# A nanobody against an archaeal RelE/StbE toxin

The surface covered by this nanobody combined an N-terminal strand with the faces of nearby helices, offering exposed backbone, nonpolar patches and charged side chains. It belonged to a RelE/StbE family addiction module toxin from an uncultured archaeon, possibly one domain of the full protein.

Target sequence: MEYQIIWSIKAADQMRSFDRSVAKRIHEKVDQLYQNPERFVEKLVRYPYYRLRVGDYRVILDIKHESVRILILKVGHRSKIYER

Starting nanobody: EVQLVESGGGLVQAGGSLRLFCAASGFTISGQAMAWLRQAPGKRREWVALIIGGVYTEYADSVKDRFTISRDNAKNTVSLQMNSLKPEDTAIYFCARGGSLGASLWGQGTQVTVSS

Here is the predicted structure of the unmutated complex.
Amino acid sequence: MEYQIIWSIKAADQMRSFDRSVAKRIHEKVDQLYQNPERFVEKLVRYPYYRLRVGDYRVILDIKHESVRILILKVGHRSKIYER
Amino acid sequence: EVQLVESGGGLVQAGGSLRLFCAASGFTISGQAMAWLRQAPGKRREWVALIIGGVYTEYADSVKDRFTISRDNAKNTVSLQMNSLKPEDTAIYFCARGGSLGASLWGQGTQVTVSS
Repeated sequence: MEYQIIWSIKAADQMRSFDRSVAKRIHEKVDQLYQNPERFVEKLVRYPYYRLRVGDYRVILDIKHESVRILILKVGHRSKIYER
Repeated sequence: EVQLVESGGGLVQAGGSLRLFCAASGFTISGQAMAWLRQAPGKRREWVALIIGGVYTEYADSVKDRFTISRDNAKNTVSLQMNSLKPEDTAIYFCARGGSLGASLWGQGTQVTVSS
């Protein structure tokens, strides 16, 4: 089953804030989620979302199984990603 | 049916310009990571430009400042404006959904030939 990956405007804007090498690693890892996203993501304890780890960075995402879509909600350094 | 169709390729003199278009059908490009890649004769396919969510763009060093990726959500198309073309830009150019090795959908490609 191949998932369609949809980036929120917020997450896409956040990609602008990273060094090019970091941003490249992030979008390459996100691209891998189109098949078997469950292999790569961890469910968050207090939220109905998932995270993908990319070195010191995290991608917060939602998996819509019924419509076979992954929503990339935000991206950031692990020390700040869980703040509002 | 989900597909990508490239157009706008052709023969152009070195120093010239071309604009490539990629029409998506069966899905909406809004929010997608979309990319242009190219393959020159006898070489491996390489990525050229990436656009994510209409706001994040990234370019290969070899084309930076000469090529511009953009999208038109109303027409559901992605474009690649290619300026100051060089013979080494000669290749088949592909549109892809996804930015790199993880691309989930590819077009058939459009030939660009830059003569000296």

All structures and outcomes here were computed from predictions of the interface, not measured. Numbering runs sequentially along each chain rather than by an antibody scheme. Mutations were always in the binder, and each candidate was compared with its parent, the best design up to that point.

## 1. Ser100→Phe

Ser100, in CDR3, hydrogen-bonded through its backbone to target Asp31. With phenylalanine there, the candidate ranked worse. The bond survived, and binder Leu101 and Gly102 added backbone bonds to Asp31, but binder Gln32 and Ile52 lost their packing against target Gln4 and His27, respectively. The bulky ring may have shifted the binder at the expense of contacts elsewhere.

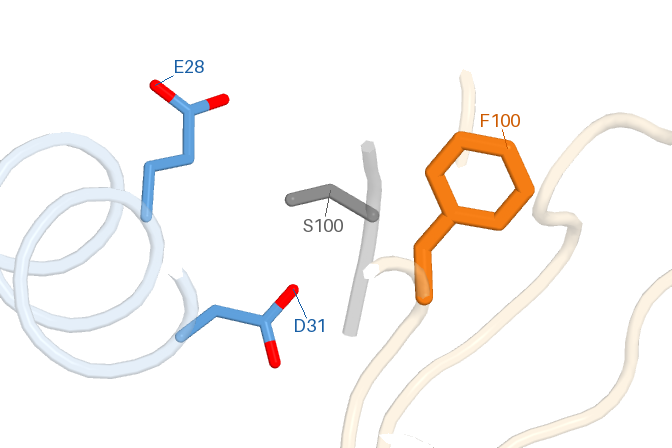
Ser100→Phe near target Glu28 and Asp31, with the old side chain gray, the new one orange and target residues blue. These views use one predicted model apiece and draw its polar contacts as dashes; the discussion ignores those that don't recur across predictions.

## 2. Leu50→Ala and Ser100→Thr

Leu50, in CDR2, rested against target His27, while Ser100 made its backbone bond to target Asp31. Computed binding fell sharply, and the binder could not be placed reliably. Alanine may have left a gap at His27, or branched threonine may have disturbed CDR3; the effects could not be separated.

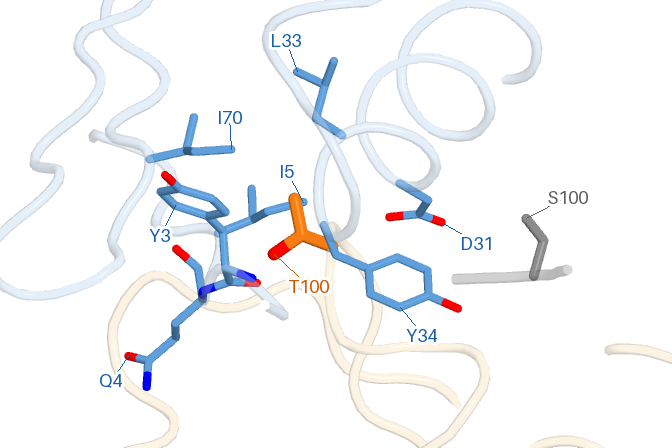
Ser100→Thr superimposed on the parent's pose, near target Gln4, Ile5, Asp31 and Tyr34.

## 3. Tyr59→Ser

The backbone of CDR2 residue Tyr59 hydrogen-bonded to target Arg20. The serine version was a poorer predicted binder. It kept that bond, so the contacts did not explain the loss. The ring may have supported the nanobody's own structure.

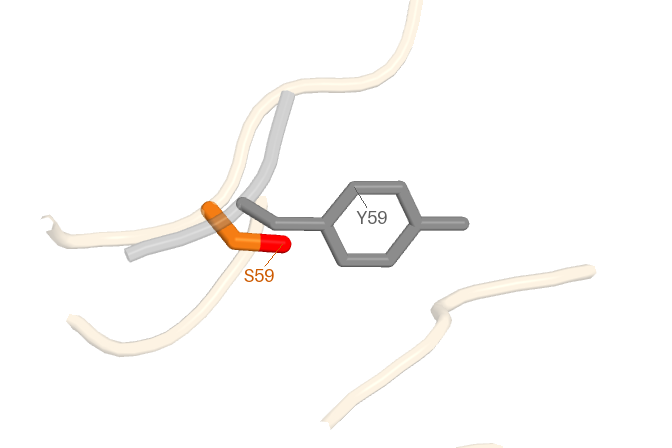
Tyr59→Ser, with no target residue close enough to be drawn.

## 4. Gly31→Ser and Ser100→Gln

Gly31, in CDR1, formed a backbone-to-backbone hydrogen bond with Trp7 on the target's strand, and Ser100 bonded to target Asp31. This pair ranked far worse and gave no dependable binding geometry. Either mutation could have altered a loop whose backbone met the target directly.

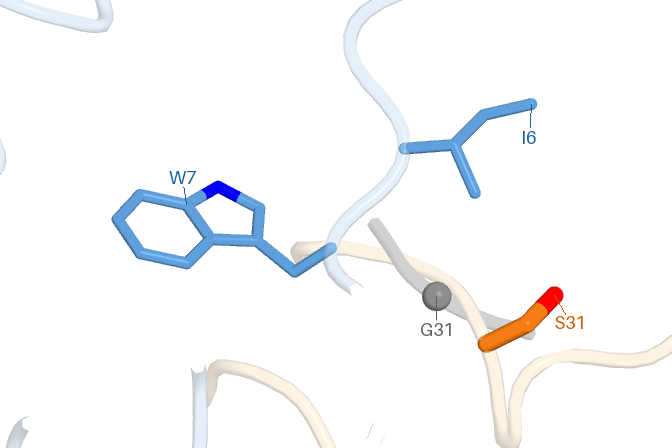
Gly31→Ser beside target Ile6 and Trp7.

## 5. Val55→Met

Val55, in CDR2, sat against Ala12 on a target helix. Methionine was predicted to impair binding severely, and the model settled on no trustworthy complex. Alanine's small side chain lets a partner approach a helix closely, so compact valine probably fitted where a longer residue could not.

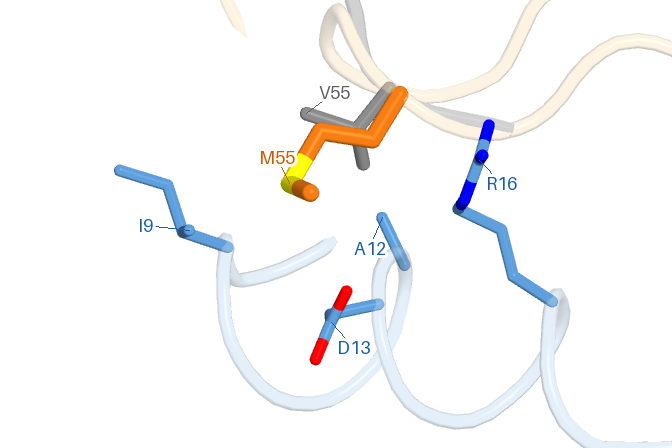
Val55→Met among target Ile9, Ala12, Asp13 and Arg16.

## 6. Gly31→Trp

Gly31 had no side chain and met target Trp7 through backbone alone. Computed binding went down with tryptophan, although the backbone bond persisted and the new ring touched target Ile9. The contacts did not account for the decline, though so large a ring may have been awkward to accommodate.

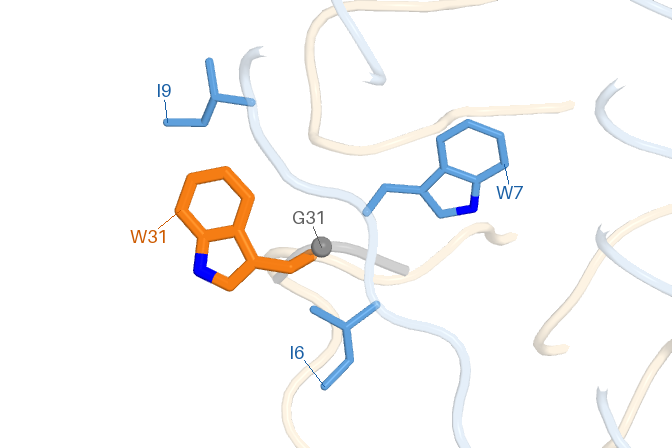
Gly31→Trp beside target Ile6, Trp7 and Ile9.

## 7. Val55→Tyr, Gly99→Lys and Ser104→Leu

Val55 touched target Ala12. In CDR3, Gly99 made a backbone bond to target Asp31, and Ser104 lay against target Tyr34. The candidate was a much poorer predicted binder, with its placement unresolved. Crowding at position 55 would agree with the methionine result, but either CDR3 mutation might also have contributed.

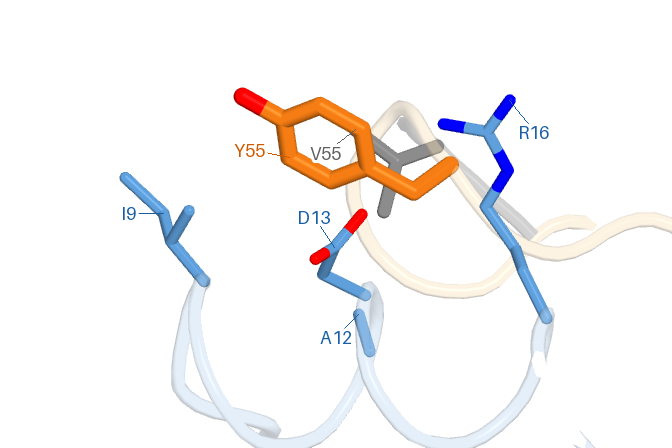
Val55→Tyr among target Ile9, Ala12, Asp13 and Arg16.

## 8. Gln32→Leu, Ile52→Met and Ser100→Arg

Gln32, in CDR1, touched and hydrogen-bonded to target Gln4. Ile52, in CDR2, contacted target Trp7 and His27, and Ser100 bonded to target Asp31. Together the mutations ranked far worse, leaving no credible arrangement to inspect. Flexible methionine may have fitted the aromatic rings less well than isoleucine, but no single cause was isolated.

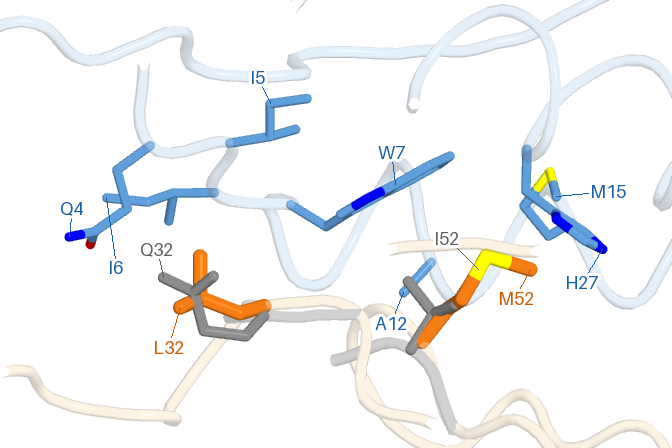
Ile52→Met and Gln32→Leu overlaid on the parent's pose, near target Gln4, Ile6, Trp7 and His27.

## 9. Glu58→Asp

Glu58, in CDR2, hydrogen-bonded to target His27. Shortening it by one carbon was predicted to improve binding. Asp58 gave up His27 and instead lay against target Arg20, forming a salt bridge. Binder framework residue Asp61 also paired with that arginine, and a second, well-placed carboxylate probably explained the gain. This candidate became the parent.

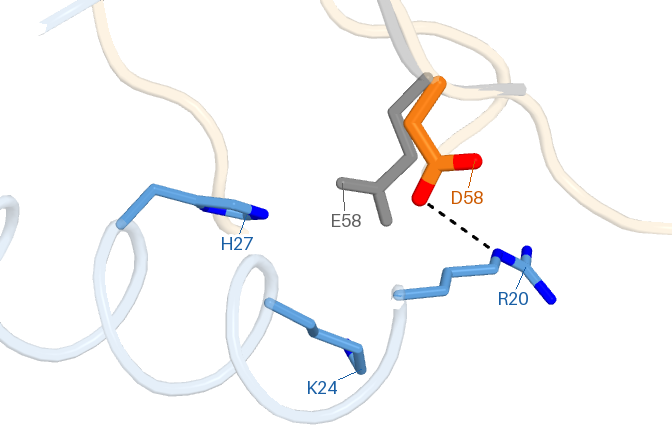
Glu58→Asp near target Arg20, Lys24 and His27.

## 10. Gln32→Phe, Asp58→Gln and Ser104→Asn

In the new parent, Gln32 hydrogen-bonded to target Gln4 and touched Ile6, Asp58 paired with target Arg20, and Ser104 hydrogen-bonded to target Glu2 while contacting Tyr34. Computed binding dropped steeply, and the predicted docking was unreliable. Neutral glutamine could not preserve the salt bridge, a plausible cost alongside any from the other mutations.

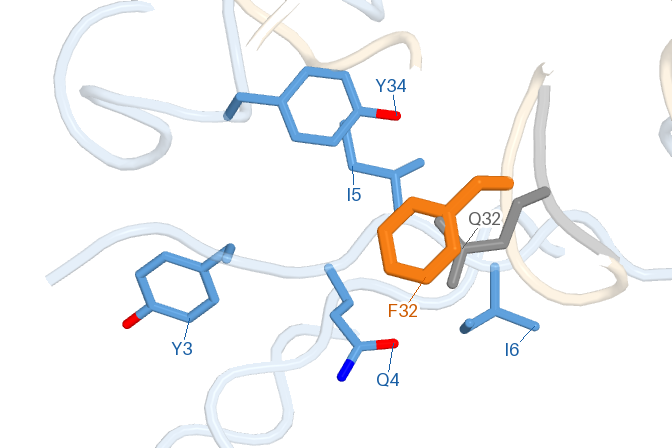
Gln32→Phe superimposed on the parent's pose, near target Gln4, Ile6 and Tyr34.

## 11. Tyr56→Lys and Arg97→Leu

Tyr56, in CDR2, spread across target Met15, Arg16 and Ala23, while Arg97, in CDR3, leaned on target Tyr34. These mutations were predicted to impair binding greatly, and no convincing complex emerged. Lysine replaced a broad ring with a positive charge near Arg16, a likely mismatch, though losing Arg97 may also have mattered.

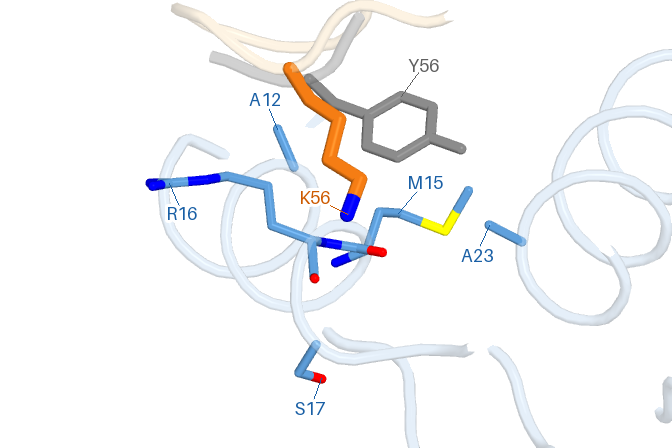
Tyr56→Lys overlaid on the parent's pose, near target Met15, Arg16 and Ala23.

## 12. Gly31→Leu, Asp58→Tyr and Ser104→Tyr

Gly31 bonded to the backbone of target Trp7, Asp58 paired with target Arg20, and Ser104 met target Glu2 and Tyr34. The candidate ranked far below its parent, with an uncertain orientation. It again removed the charge at position 58 and added bulk at all three sites, any of which could have been costly.

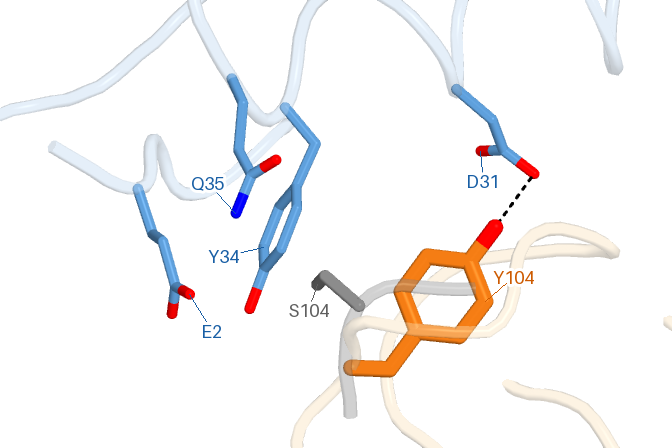
Ser104→Tyr near target Glu2, Asp31, Tyr34 and Gln35.

## 13. Gly31→His, Gly53→Ala and Gly99→Ser

Gly31 and Gly99 made backbone bonds to target Trp7 and Asp31, respectively, while Gly53, in CDR2, only grazed target Ala12. The result was a better predicted binder and became the parent.

His31 kept the backbone pairing, added a hydrogen bond to Trp7's backbone and nestled against target Ile6 and Ile9. Ser99 retained its backbone bond, gained side-chain bonding to target Asp31, and touched and hydrogen-bonded to target His27, including its backbone. Ala53 only skimmed target Trp7, Ile9 and Ala12, while binder Val55 now also reached Ile9 and Asp13. Modest polar side chains probably helped by adding contacts while preserving backbone bonds, but the credit belonged to the set.

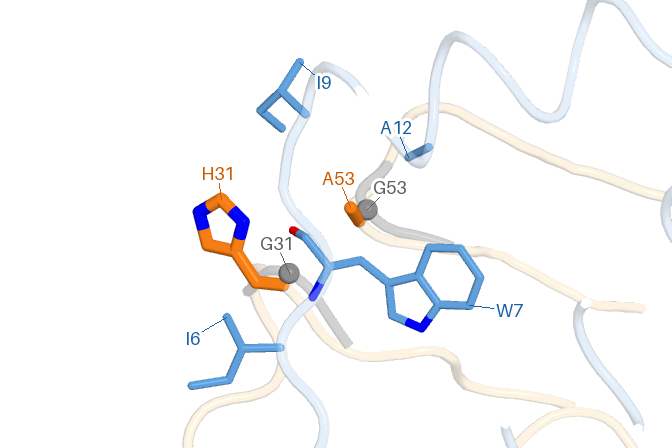
Gly31→His and Gly53→Ala near target Ile6, Trp7, Ile9 and Ala12.

## 14. Ala33→Ser, Ile52→Val and Tyr56→Ala

Ala33, in CDR1, brushed target Trp7, Ile52 pressed against that same ring, and Tyr56 covered target Met15, Arg16 and Ala23. Computed binding went down a long way, and the binder's position became doubtful. Trimming two large side chains probably removed useful nonpolar contact, although their shares and that of Ser33 were unknown.

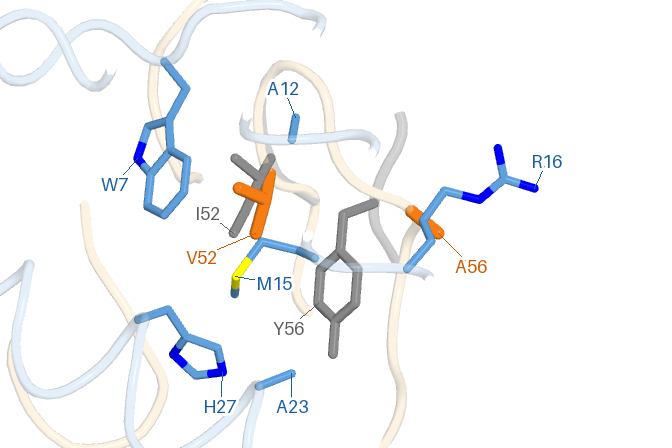
Tyr56→Ala and Ile52→Val superimposed on the parent's pose, near target Trp7, Met15, Arg16 and Ala23.

## 15. Gln32→Asn

By now, Gln32 made only glancing contact with the target strand from Gln4 to Trp7. The shorter amide ranked about the same, and the parent was retained. Asn32 stayed in faint contact with target Gln4 through Ile6, while binder Val55 picked up target Arg16. Neither amide appeared to contribute much in this setting.

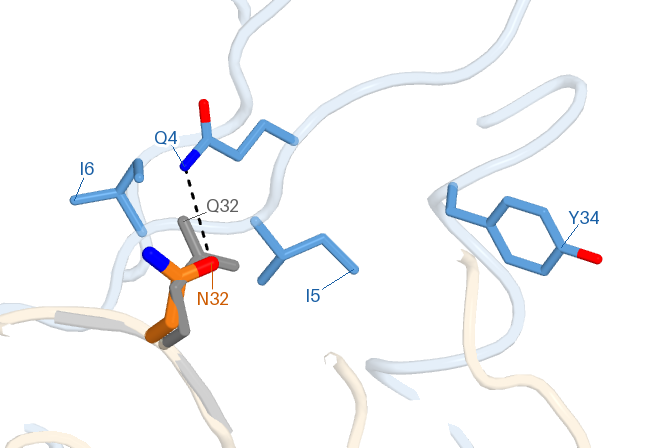
Gln32→Asn near target Gln4, Ile5, Ile6 and Tyr34.

## 16. Gln32→Met and Ser104→Arg

Gln32 lay loosely along the target strand, and Ser104 contacted target Tyr34. The pair ranked better and was carried forward. Met32 settled against target Gln4, and Arg104 formed a salt bridge with target Glu2 while keeping the Tyr34 contact. Binder Ser100 lost a hydrogen bond to target Asp31. Closer packing and the new charge pair plausibly outweighed that loss, though neither mutation was tested alone.

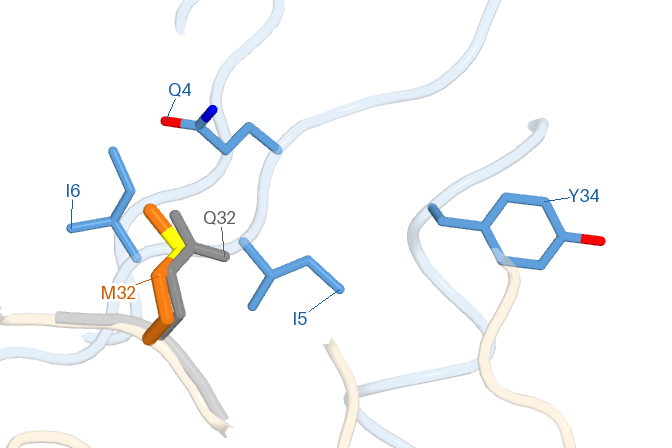
Gln32→Met near target Gln4, Ile5, Ile6 and Tyr34.

## What the predictions favored

Candidate 16 was the best design overall, ranking far better than the start, with a confidently predicted interface. It carried Gly31→His, Gln32→Met, Gly53→Ala, Glu58→Asp, Gly99→Ser and Ser104→Arg.

Final nanobody: EVQLVESGGGLVQAGGSLRLFCAASGFTISHMAMAWLRQAPGKRREWVALIIAGVYTDYADSVKDRFTISRDNAKNTVSLQMNSLKPEDTAIYFCARGSSLGARLWGQGTQVTVSS

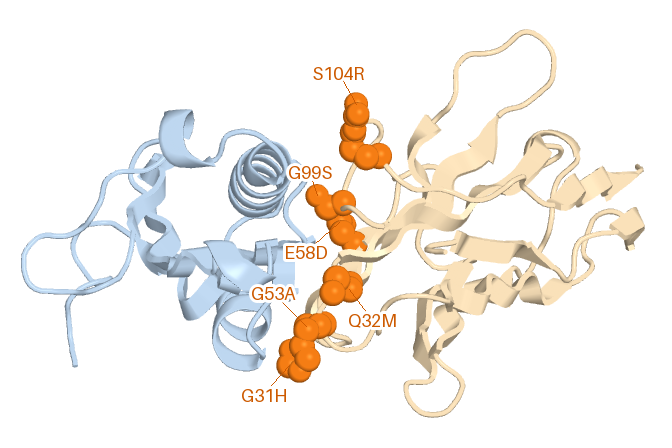
The final complex, with the target pale blue, the binder pale orange and side chains that differ from the start as orange spheres.

The predictions favored complementary charges at the edges of the site. Aspartate at binder position 58, the only improvement isolated by a single mutation, joined Asp61 and the Tyr59 backbone around target Arg20. Arg104 faced target Glu2 and Tyr34.

Between them, the favored binder kept nonpolar contacts: Leu50 against target His27, Ile52 against Trp7, compact Val55 at Ala12, and the Tyr56 ring across Met15, Arg16 and Ala23. Along the target strand, His31 combined backbone bonding with packing, and flexible Met32 met Gln4. Small, polar Ser99 engaged target His27 and Asp31. The side chains at 31, 32, 99 and 104 earned their support only in combinations.

Single mutations argued against lengthening Val55 to methionine, putting tryptophan at 31 or phenylalanine at 100, and shrinking Tyr59 to serine. Replacing Leu50, Ile52 or Tyr56, or removing the charge at 58, also accompanied large predicted losses, though always alongside other mutations.